# Reading an antibody interface with the toxin MazF

The starting design is an antibody Fv that sits against the mRNA interferase MazF from Actinomycetes, using loops from both chains. All structures and outcomes here are model predictions, not experimental results.

Target: MRGDIYELKSSPGAKGHEQRGPRFAVILQSDALLTSTVIAAPTSTSARAAGHRPEIRIGEERTRVLVEQVQAIDPEKCFGPLAGRLNRSEMEEIDDALKRVLGLSAPW

Starting design: VH: EVQLVESGAEVKKPGSSVKVSCKASGYTFGDYTIHWVRQAPGQGLEWMGGIGTRKGKPYYAQKFQGRVTITADESTSTAYMELSSLRSEDTAVYYCARTVLQQGYHFDVWGQGTTVTVSS VL: QSALTQPASVSGSLGQSVTISCTGTSSDVGRLFGVSWYQQHPGKAPNLMIYEDTRASGVSNRFSGSKSGNTASLTISGLQAEDEADYYCSSKVSFFTFVFGGGTKLTVL

Backbone model:
Amino acid sequence: MRGDIYELKSSPGAKGHEQRGPRFAVILQSDALLTSTVIAAPTSTSARAAGHRPEIRIGEERTRVLVEQVQAIDPEKCFGPLAGRLNRSEMEEIDDALKRVLGLSAPW
Amino acid sequence: EVQLVESGAEVKKPGSSVKVSCKASGYTFGDYTIHWVRQAPGQGLEWMGGIGTRKGKPYYAQKFQGRVTITADESTSTAYMELSSLRSEDTAVYYCARTVLQQGYHFDVWGQGTTVTVSS
Amino acid sequence: QSALTQPASVSGSLGQSVTISCTGTSSDVGRLFGVSWYQQHPGKAPNLMIYEDTRASGVSNRFSGSKSGNTASLTISGLQAEDEADYYCSSKVSFFTFVFGGGTKLTVL
Repeated sequence: MRGDIYELKSSPGAKGHEQRGPRFAVILQSDALLTSTVIAAPTSTSARAAGHRPEIRIGEERTRVLVEQVQAIDPEKCFGPLAGRLNRSEMEEIDDALKRVLGLSAPW
Repeated sequence: EVQLVESGAEVKKPGSSVKVSCKASGYTFGDYTIHWVRQAPGQGLEWMGGIGTRKGKPYYAQKFQGRVTITADESTSTAYMELSSLRSEDTAVYYCARTVLQQGYHFDVWGQGTTVTVSS
Repeated sequence: QSALTQPASVSGSLGQSVTISCTGTSSDVGRLFGVSWYQQHPGKAPNLMIYEDTRASGVSNRFSGSKSGNTASLTISGLQAEDEADYYCSSKVSFFTFVFGGGTKLTVL
């Protein structure tokens, strides 16, 4: 569902010692589209701050949503447990970031 | 007036299959997902799986993987659940339920339930 | 299998309040998220009462839901005879995947 936050399963080839804590993805796709893949953006605690990388909270941990890295993800292959959901303020910031990243803030 | 109406009770022998239908009315079928939940006599609710009704992939509880098939026909507003290789432990009431497409975390409308009895 | 633990039964007298708990019991559930509560009278289908902290349409304000840590709670105030039923919590555990608690029988004394 849009605004849901999932833990990401470990990627193939990833080394355990080099992964620090769970990685997450935020669902950005409209709930009206029930497809085999979903549009989502990953999170990162180490990514540099940017206006298109809103900060969110997952439990007590703060992280950034890498909106510029939005992609189609196979949820059965890539998603682990449900970790949270964006609050209204976080969703509004994500919406603003999406508009900026996708060039939707200005008339064409 | 939103309704989910399930097919009638079934009596089955061990090793056979059962297919339960769930006909939706009073809403736009493709805007919701359909889930199947069963309840053995005197027992609790057990989620079996669900499907997006508009070209959605079915998802199954691990316990039923390989024995359950969930399908949906948008043109008839009907979902189906087929359970194969039936055992006496599969004797239960089988409910269909829908969830709100937007943030669907809860089952707001339920079918009346279909009793399936598996006995030799 | 249930990854959510509920007490098997609770009881209360007419007019009292009771609370039914729902606790995540495995690391796979991790966090209790997207909790909803269902009431089931004998021989009837379950009926949605609460999702997260929101009451379903037509549900009395005597019912309320809350969450603290890995435990969700359903509170029923001003107990009435018709509140005697089975109560189930459910949680979303992964993408498009759900689990129910074992159920709690509420007896009104």

Numbering is sequential along each chain. H: and L: mark the antibody's heavy and light chains, and unprefixed residues belong to MazF.

CDR-H3 lies against M1, D4, D31, L34 and L82, while L:F95 nestles among Y6, V38, P75 and F79. Salt bridges join H:K57 to E76 and L:E52 to R85. Each step modifies the working design, the best so far, and is compared with it.

## 1. What does H:Y105I + L:S94R do?

H:Y105 rests against M1, D4 and L82 and hydrogen-bonds to D4. L:S94 grazes Y6, G80, P81 and L82.

Result: The pair is predicted to impair binding severely and is dropped. No reliable pose emerges. Arginine may crowd the serine's site, though the loss of tyrosine could also contribute.

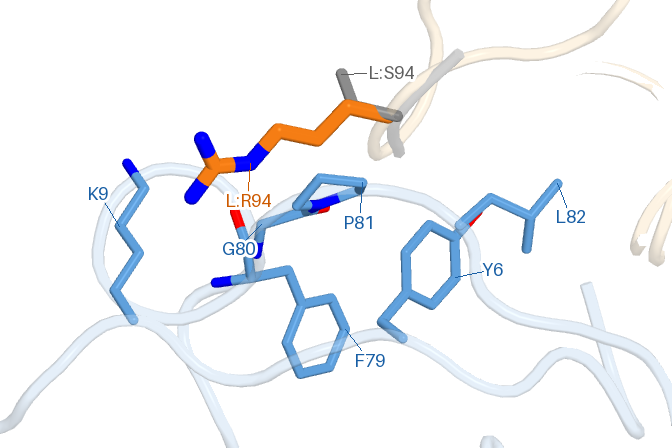
L:S94R overlaid on the earlier pose near Y6, G80, P81 and L82, with the old side chain gray, the new orange and target residues blue. Dashes in these pictures mark polar contacts in a single prediction; the text goes by what most predictions agree on, which may be fewer bonds.

## 2. How does H:G104S + L:V93W fare?

H:G104 brushes M1, and L:V93 shares a backbone-to-backbone hydrogen bond with L82.

Result: Predicted binding is about the same, so the working design stays. Serine makes no lasting contact, and tryptophan only skims L82. That backbone bond seems dispensable here.

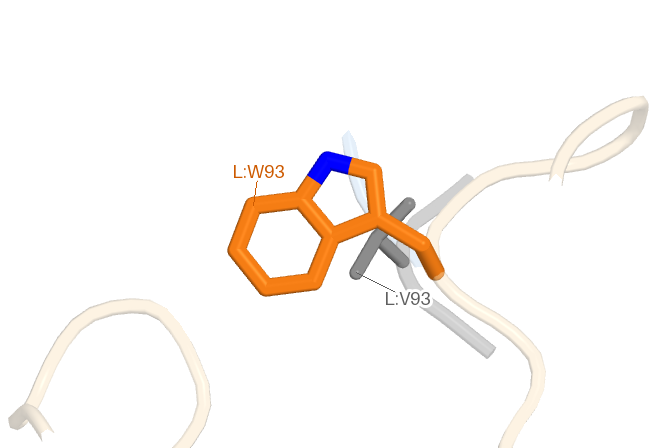
L:V93W, with no target residue close enough to draw.

## 3. What follows from H:R54N + H:Y59E?

Neither of these CDR-H2 residues touches MazF steadily.

Result: The variant is predicted to bind more weakly and is set aside. Its placement is uncertain, and the contacts do not explain the loss.

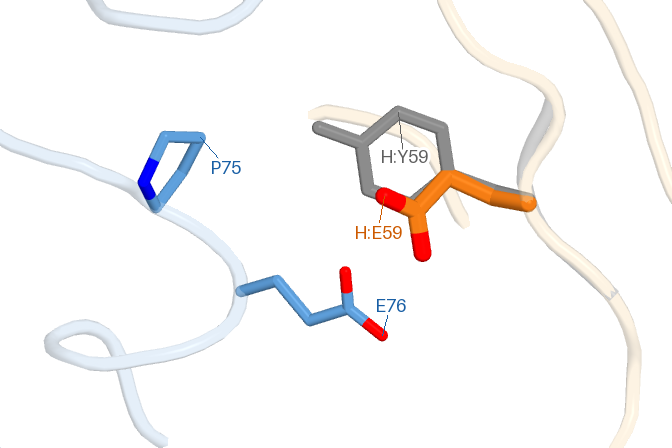
H:Y59E overlaid on the earlier pose, near P75 and E76.

## 4. What about H:Y59R + L:R31Q?

H:Y59 has no regular partner, while L:R31 hydrogen-bonds to the backbone of A83.

Result: This variant is less likely to bind, by the model, and is not kept. There is no dependable pose to inspect. Losing the A83 bond could matter, as could placing a charge at H:59, a feature shared with step 3.

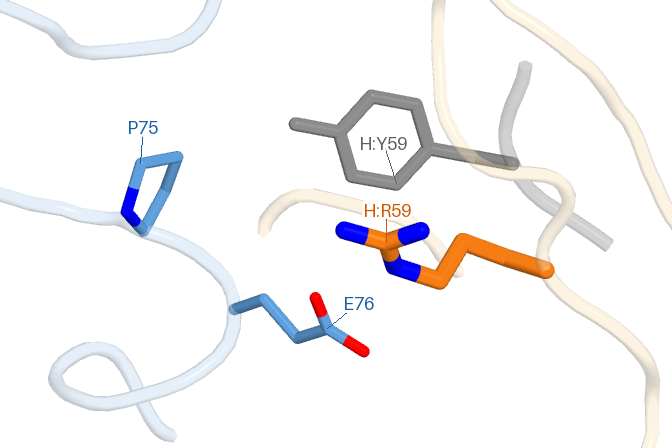
H:Y59R beside P75 and E76.

## 5. What happens with H:Q102K + H:Y105R?

H:Q102 leans on D31, and H:Y105 contacts M1, D4 and L82.

Result: Predicted binding is essentially unchanged, and neither substitution is adopted. Lysine loses the D31 contact. Arginine forms a salt bridge with D4 but also lies against the positive R85, so attraction and repulsion may cancel.

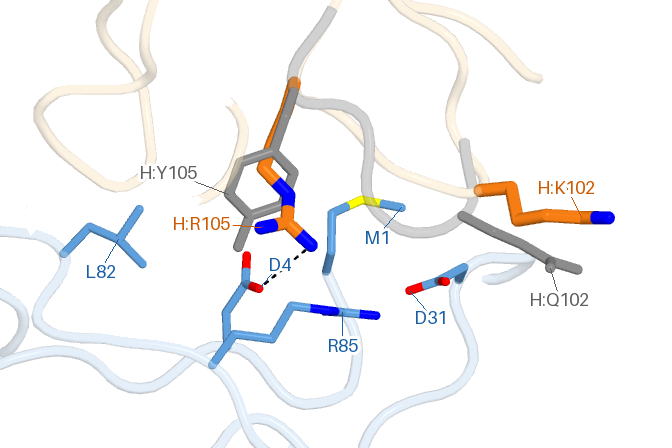
H:Y105R and H:Q102K with M1, D4, D31, L82 and R85.

## 6. How does L:R31Y + L:S94N compare?

L:R31 bonds to the A83 backbone, and L:S94 lightly touches Y6 and the G80 to L82 loop.

Result: The substitutions are predicted to impair binding and are discarded. The model cannot place this variant with confidence. As in step 1, a larger residue at L:94 may fit poorly, but its partner substitution clouds the blame.

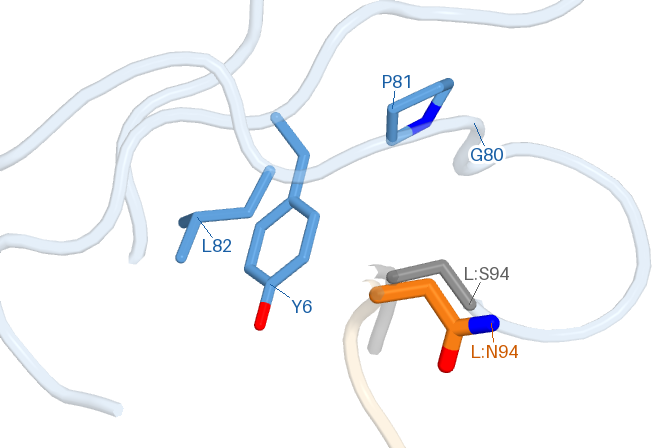
L:S94N near Y6, G80, P81 and L82.

## 7. What does L:S94M + L:F95M change?

L:S94 sits at the edge of the largely hydrophobic patch of Y6, V38, P75 and F79 that holds L:F95.

Result: Weaker binding is predicted, and the working design stands. No pose is trustworthy. Flexible methionine may be a poor replacement for a flat ring among aromatic neighbors, and L:94 has also grown again.

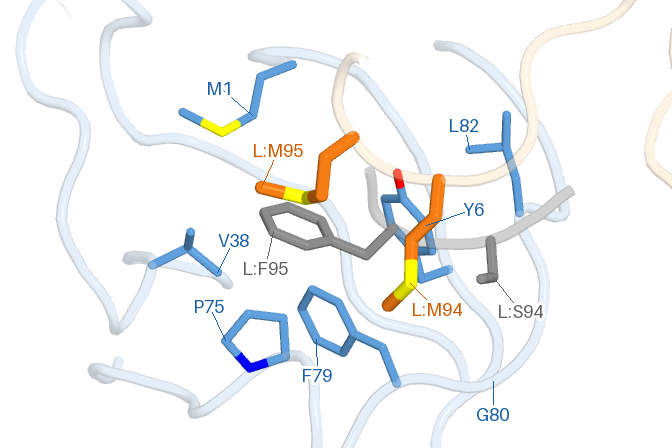
L:F95M and L:S94M among Y6, V38, P75, F79 and L82.

## 8. Where does L:V93I + L:F95L lead?

L:V93 holds L82 through its backbone, and L:F95 occupies the hydrophobic patch.

Result: The model rates binding as less likely, so both are dropped. The pose is unresolved. Since L:93 accepts tryptophan in step 2, the missing phenylalanine ring is the likelier cause.

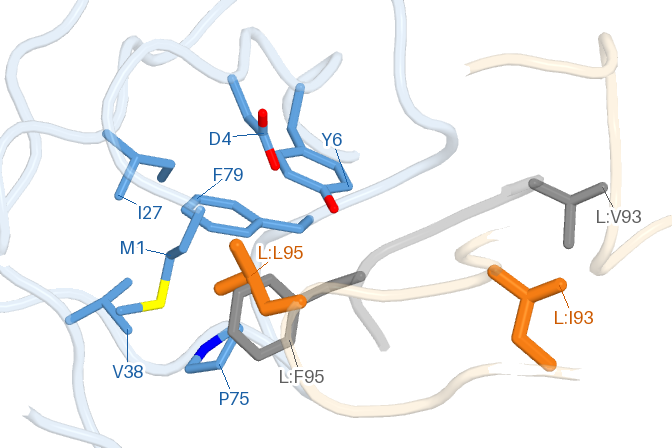
L:F95L and L:V93I with Y6, I27, V38, P75 and F79.

## 9. What comes of H:G52T + H:Y105D?

H:G52 just reaches L34, while H:Y105 supplies packing and a hydrogen bond to D4.

Result: Predicted binding holds level, and the working design is retained. Threonine finds no stable contact, and aspartate only grazes M1 and R85. Elsewhere, H:D31 settles against L34 and H:Q102 against T35, perhaps compensating for the tyrosine.

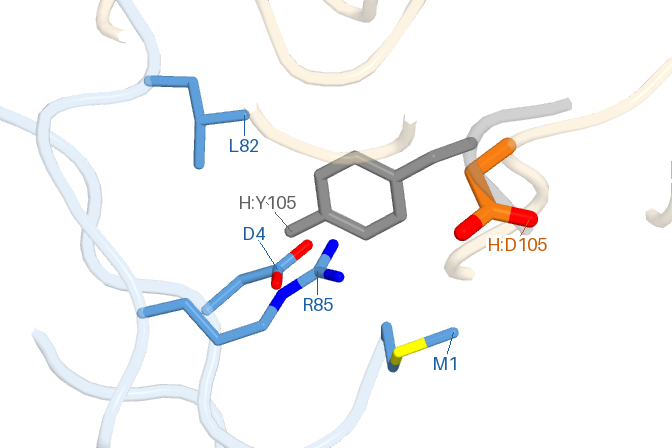
H:Y105D near M1, D4, L82 and R85.

## 10. How does H:L101G + H:Q103F play out?

In CDR-H3, H:L101 lies against D31 and L34, and H:Q103 against M1.

Result: The variant is predicted to bind about equally well and is not carried forward. Glycine keeps only faint contacts, while phenylalanine meets M1, D31 and V38 and forms a backbone hydrogen bond with M1. The gain may offset the loss.

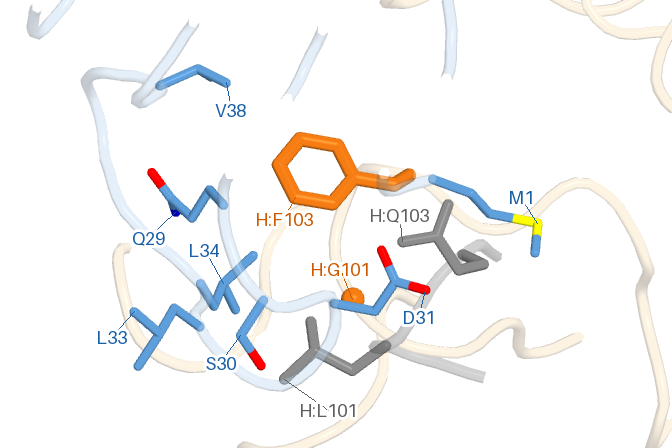
H:Q103F and H:L101G near M1, D31, L34 and V38, with the old binder overlaid on the new pose.

## 11. What is the effect of H:K55L + L:E52Q?

H:K55 has no consistent contact, and L:E52 forms the salt bridge with R85.

Result: The pair is predicted to improve binding and enters the working design. Leucine merely brushes S36, and glutamine gives up the salt bridge. These contacts do not account for the gain, and neither substitution can be credited alone.

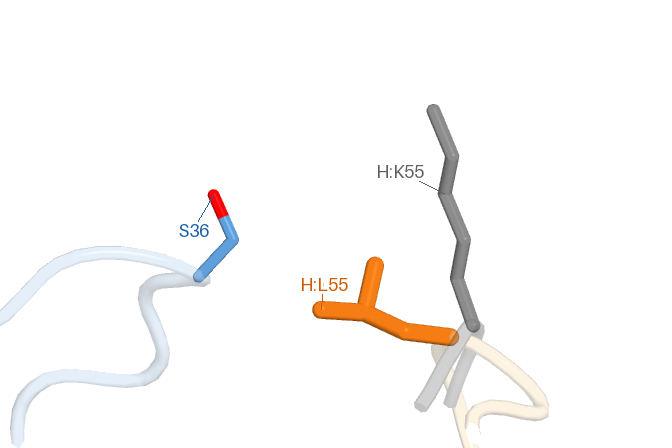
H:K55L beside S36, with the old binder overlaid on the new pose.

## 12. What happens with H:V100Y + L:F33V?

H:V100 makes no steady contact, while L:F33 rests on L82 and G84.

Result: The variant is predicted to bind more tightly and becomes the working design. Tyrosine reaches D31, and valine keeps both of the phenylalanine's partners. H:Q103 now hydrogen-bonds to the M1 backbone, H:L101 regains D31, and L:R31 regains its A83 bond. A longer side chain on one loop and a smaller one on another may let the Fv seat better.

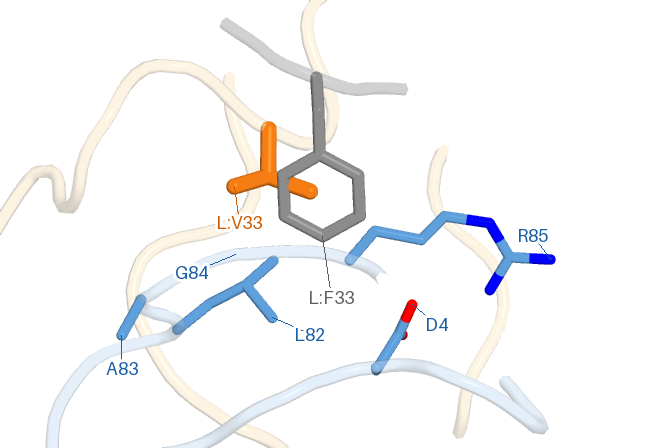
L:F33V with D4, L82, A83, G84 and R85.

## 13. How does H:G30A + L:F95L fare?

H:G30 skims L34, and L:F95 now sits against Y6, P75 and F79.

Result: Much weaker binding is predicted, and the pair is rejected. Both new residues keep the old partners, but H:R54 loses a contact it has acquired with L34. Together with step 8, this suggests that leucine can reach the patch without matching the ring's fit, although neither step isolates it.

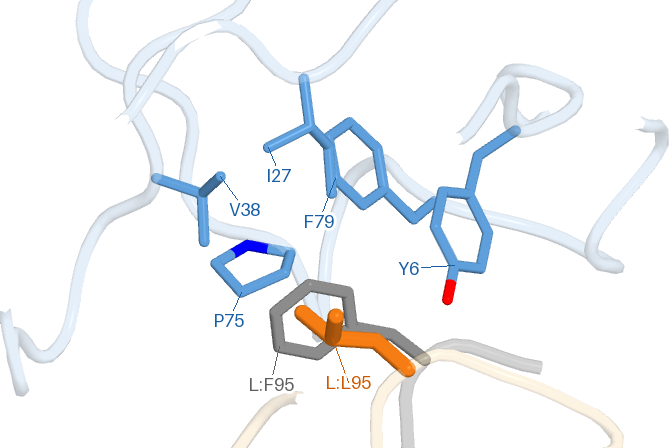
L:F95L among Y6, I27, V38, P75 and F79.

## 14. What does H:G52I + L:Q52E do?

H:G52 has no stable contact in the working design. L:Q52, which here reverts to its starting glutamate, only grazes R85.

Result: This variant is more likely to bind, by the model, and takes over as the working design. Isoleucine presses against L34, glutamate restores the R85 salt bridge, and L:V33 also reaches R85. Meanwhile, H:L55 loses contact with T35, H:L101 with D31, and L:R31 with A83. The added hydrophobic packing and charge pairing plausibly outweigh those losses.

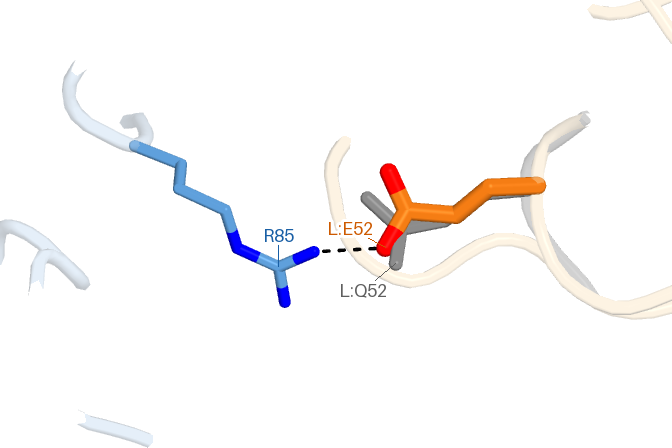
L:Q52E beside R85.

## 15. What follows from H:R54F + L:F96T?

H:R54 lies along L34, and L:F96 covers P75 and E76 on a target helix.

Result: The substitutions are predicted to impair binding sharply and are not kept. Phenylalanine still touches L34, but H:I52, H:L55 and H:Q102 all lose it, and threonine has no steady partner. Either the new ring displaces its neighbors or the missing light-chain ring unsettles the pose, or perhaps both; the pair cannot settle the cause.

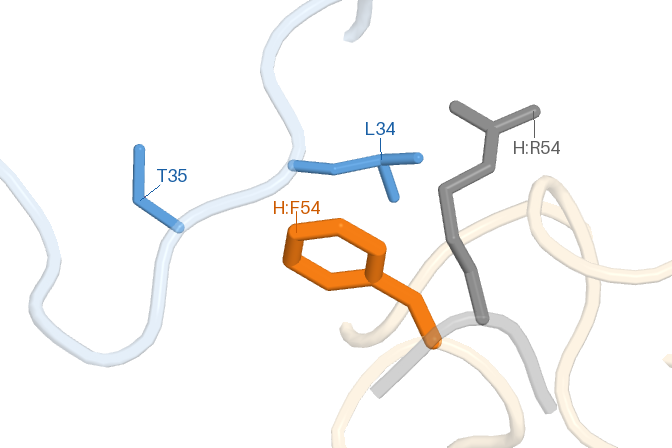
H:R54F next to L34 and T35.

## What MazF wants from a binder

The best design overall comes from step 14 and carries H:G52I + H:K55L + H:V100Y + L:F33V. It is predicted to bind far more tightly than the start, with a confidently modelled interface.

Final design: VH: EVQLVESGAEVKKPGSSVKVSCKASGYTFGDYTIHWVRQAPGQGLEWMGGIITRLGKPYYAQKFQGRVTITADESTSTAYMELSSLRSEDTAVYYCARTYLQQGYHFDVWGQGTTVTVSS VL: QSALTQPASVSGSLGQSVTISCTGTSSDVGRLVGVSWYQQHPGKAPNLMIYEDTRASGVSNRFSGSKSGNTASLTISGLQAEDEADYYCSSKVSFFTFVFGGGTKLTVL

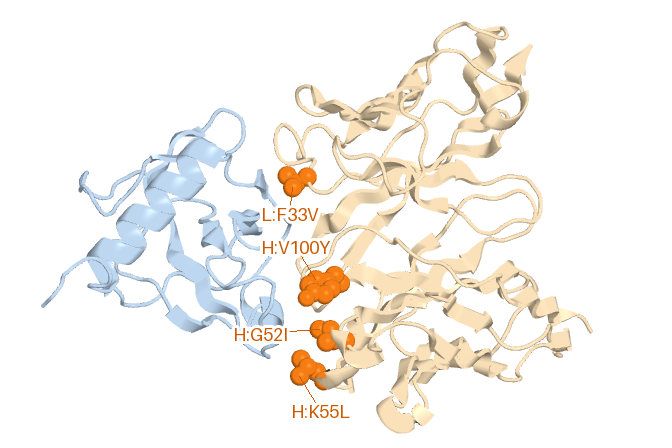
The whole final complex, with MazF pale blue, the binder pale orange and side chains that differ from the start as orange spheres.

The predictions favor aromatic rings in CDR-L3, with L:F95 against Y6, V38, P75 and F79, and L:F96 over P75 and E76. They also favor a largely aliphatic collar around L34, built from H:I52, H:L55 and H:L101 and joined by H:R54 and H:Q102. Compact L:V33 suits L82, G84 and R85, while L:E52 and H:K57 supply opposite charges for R85 and E76. Hydrogen bonds from H:Q102, H:Q103 and L:V93 reach the target's backbone at T35, M1 and L82. H:105 appears more tolerant, accepting either charge in the pairs tried.

The predictions argue against replacing either of those CDR-L3 rings, enlarging L:S94, or exchanging H:R54, H:Y59 or L:R31. Because every substitution comes with a partner, these preferences are inferences, best supported at L:94 and L:95, where the same trend recurs across several pairings.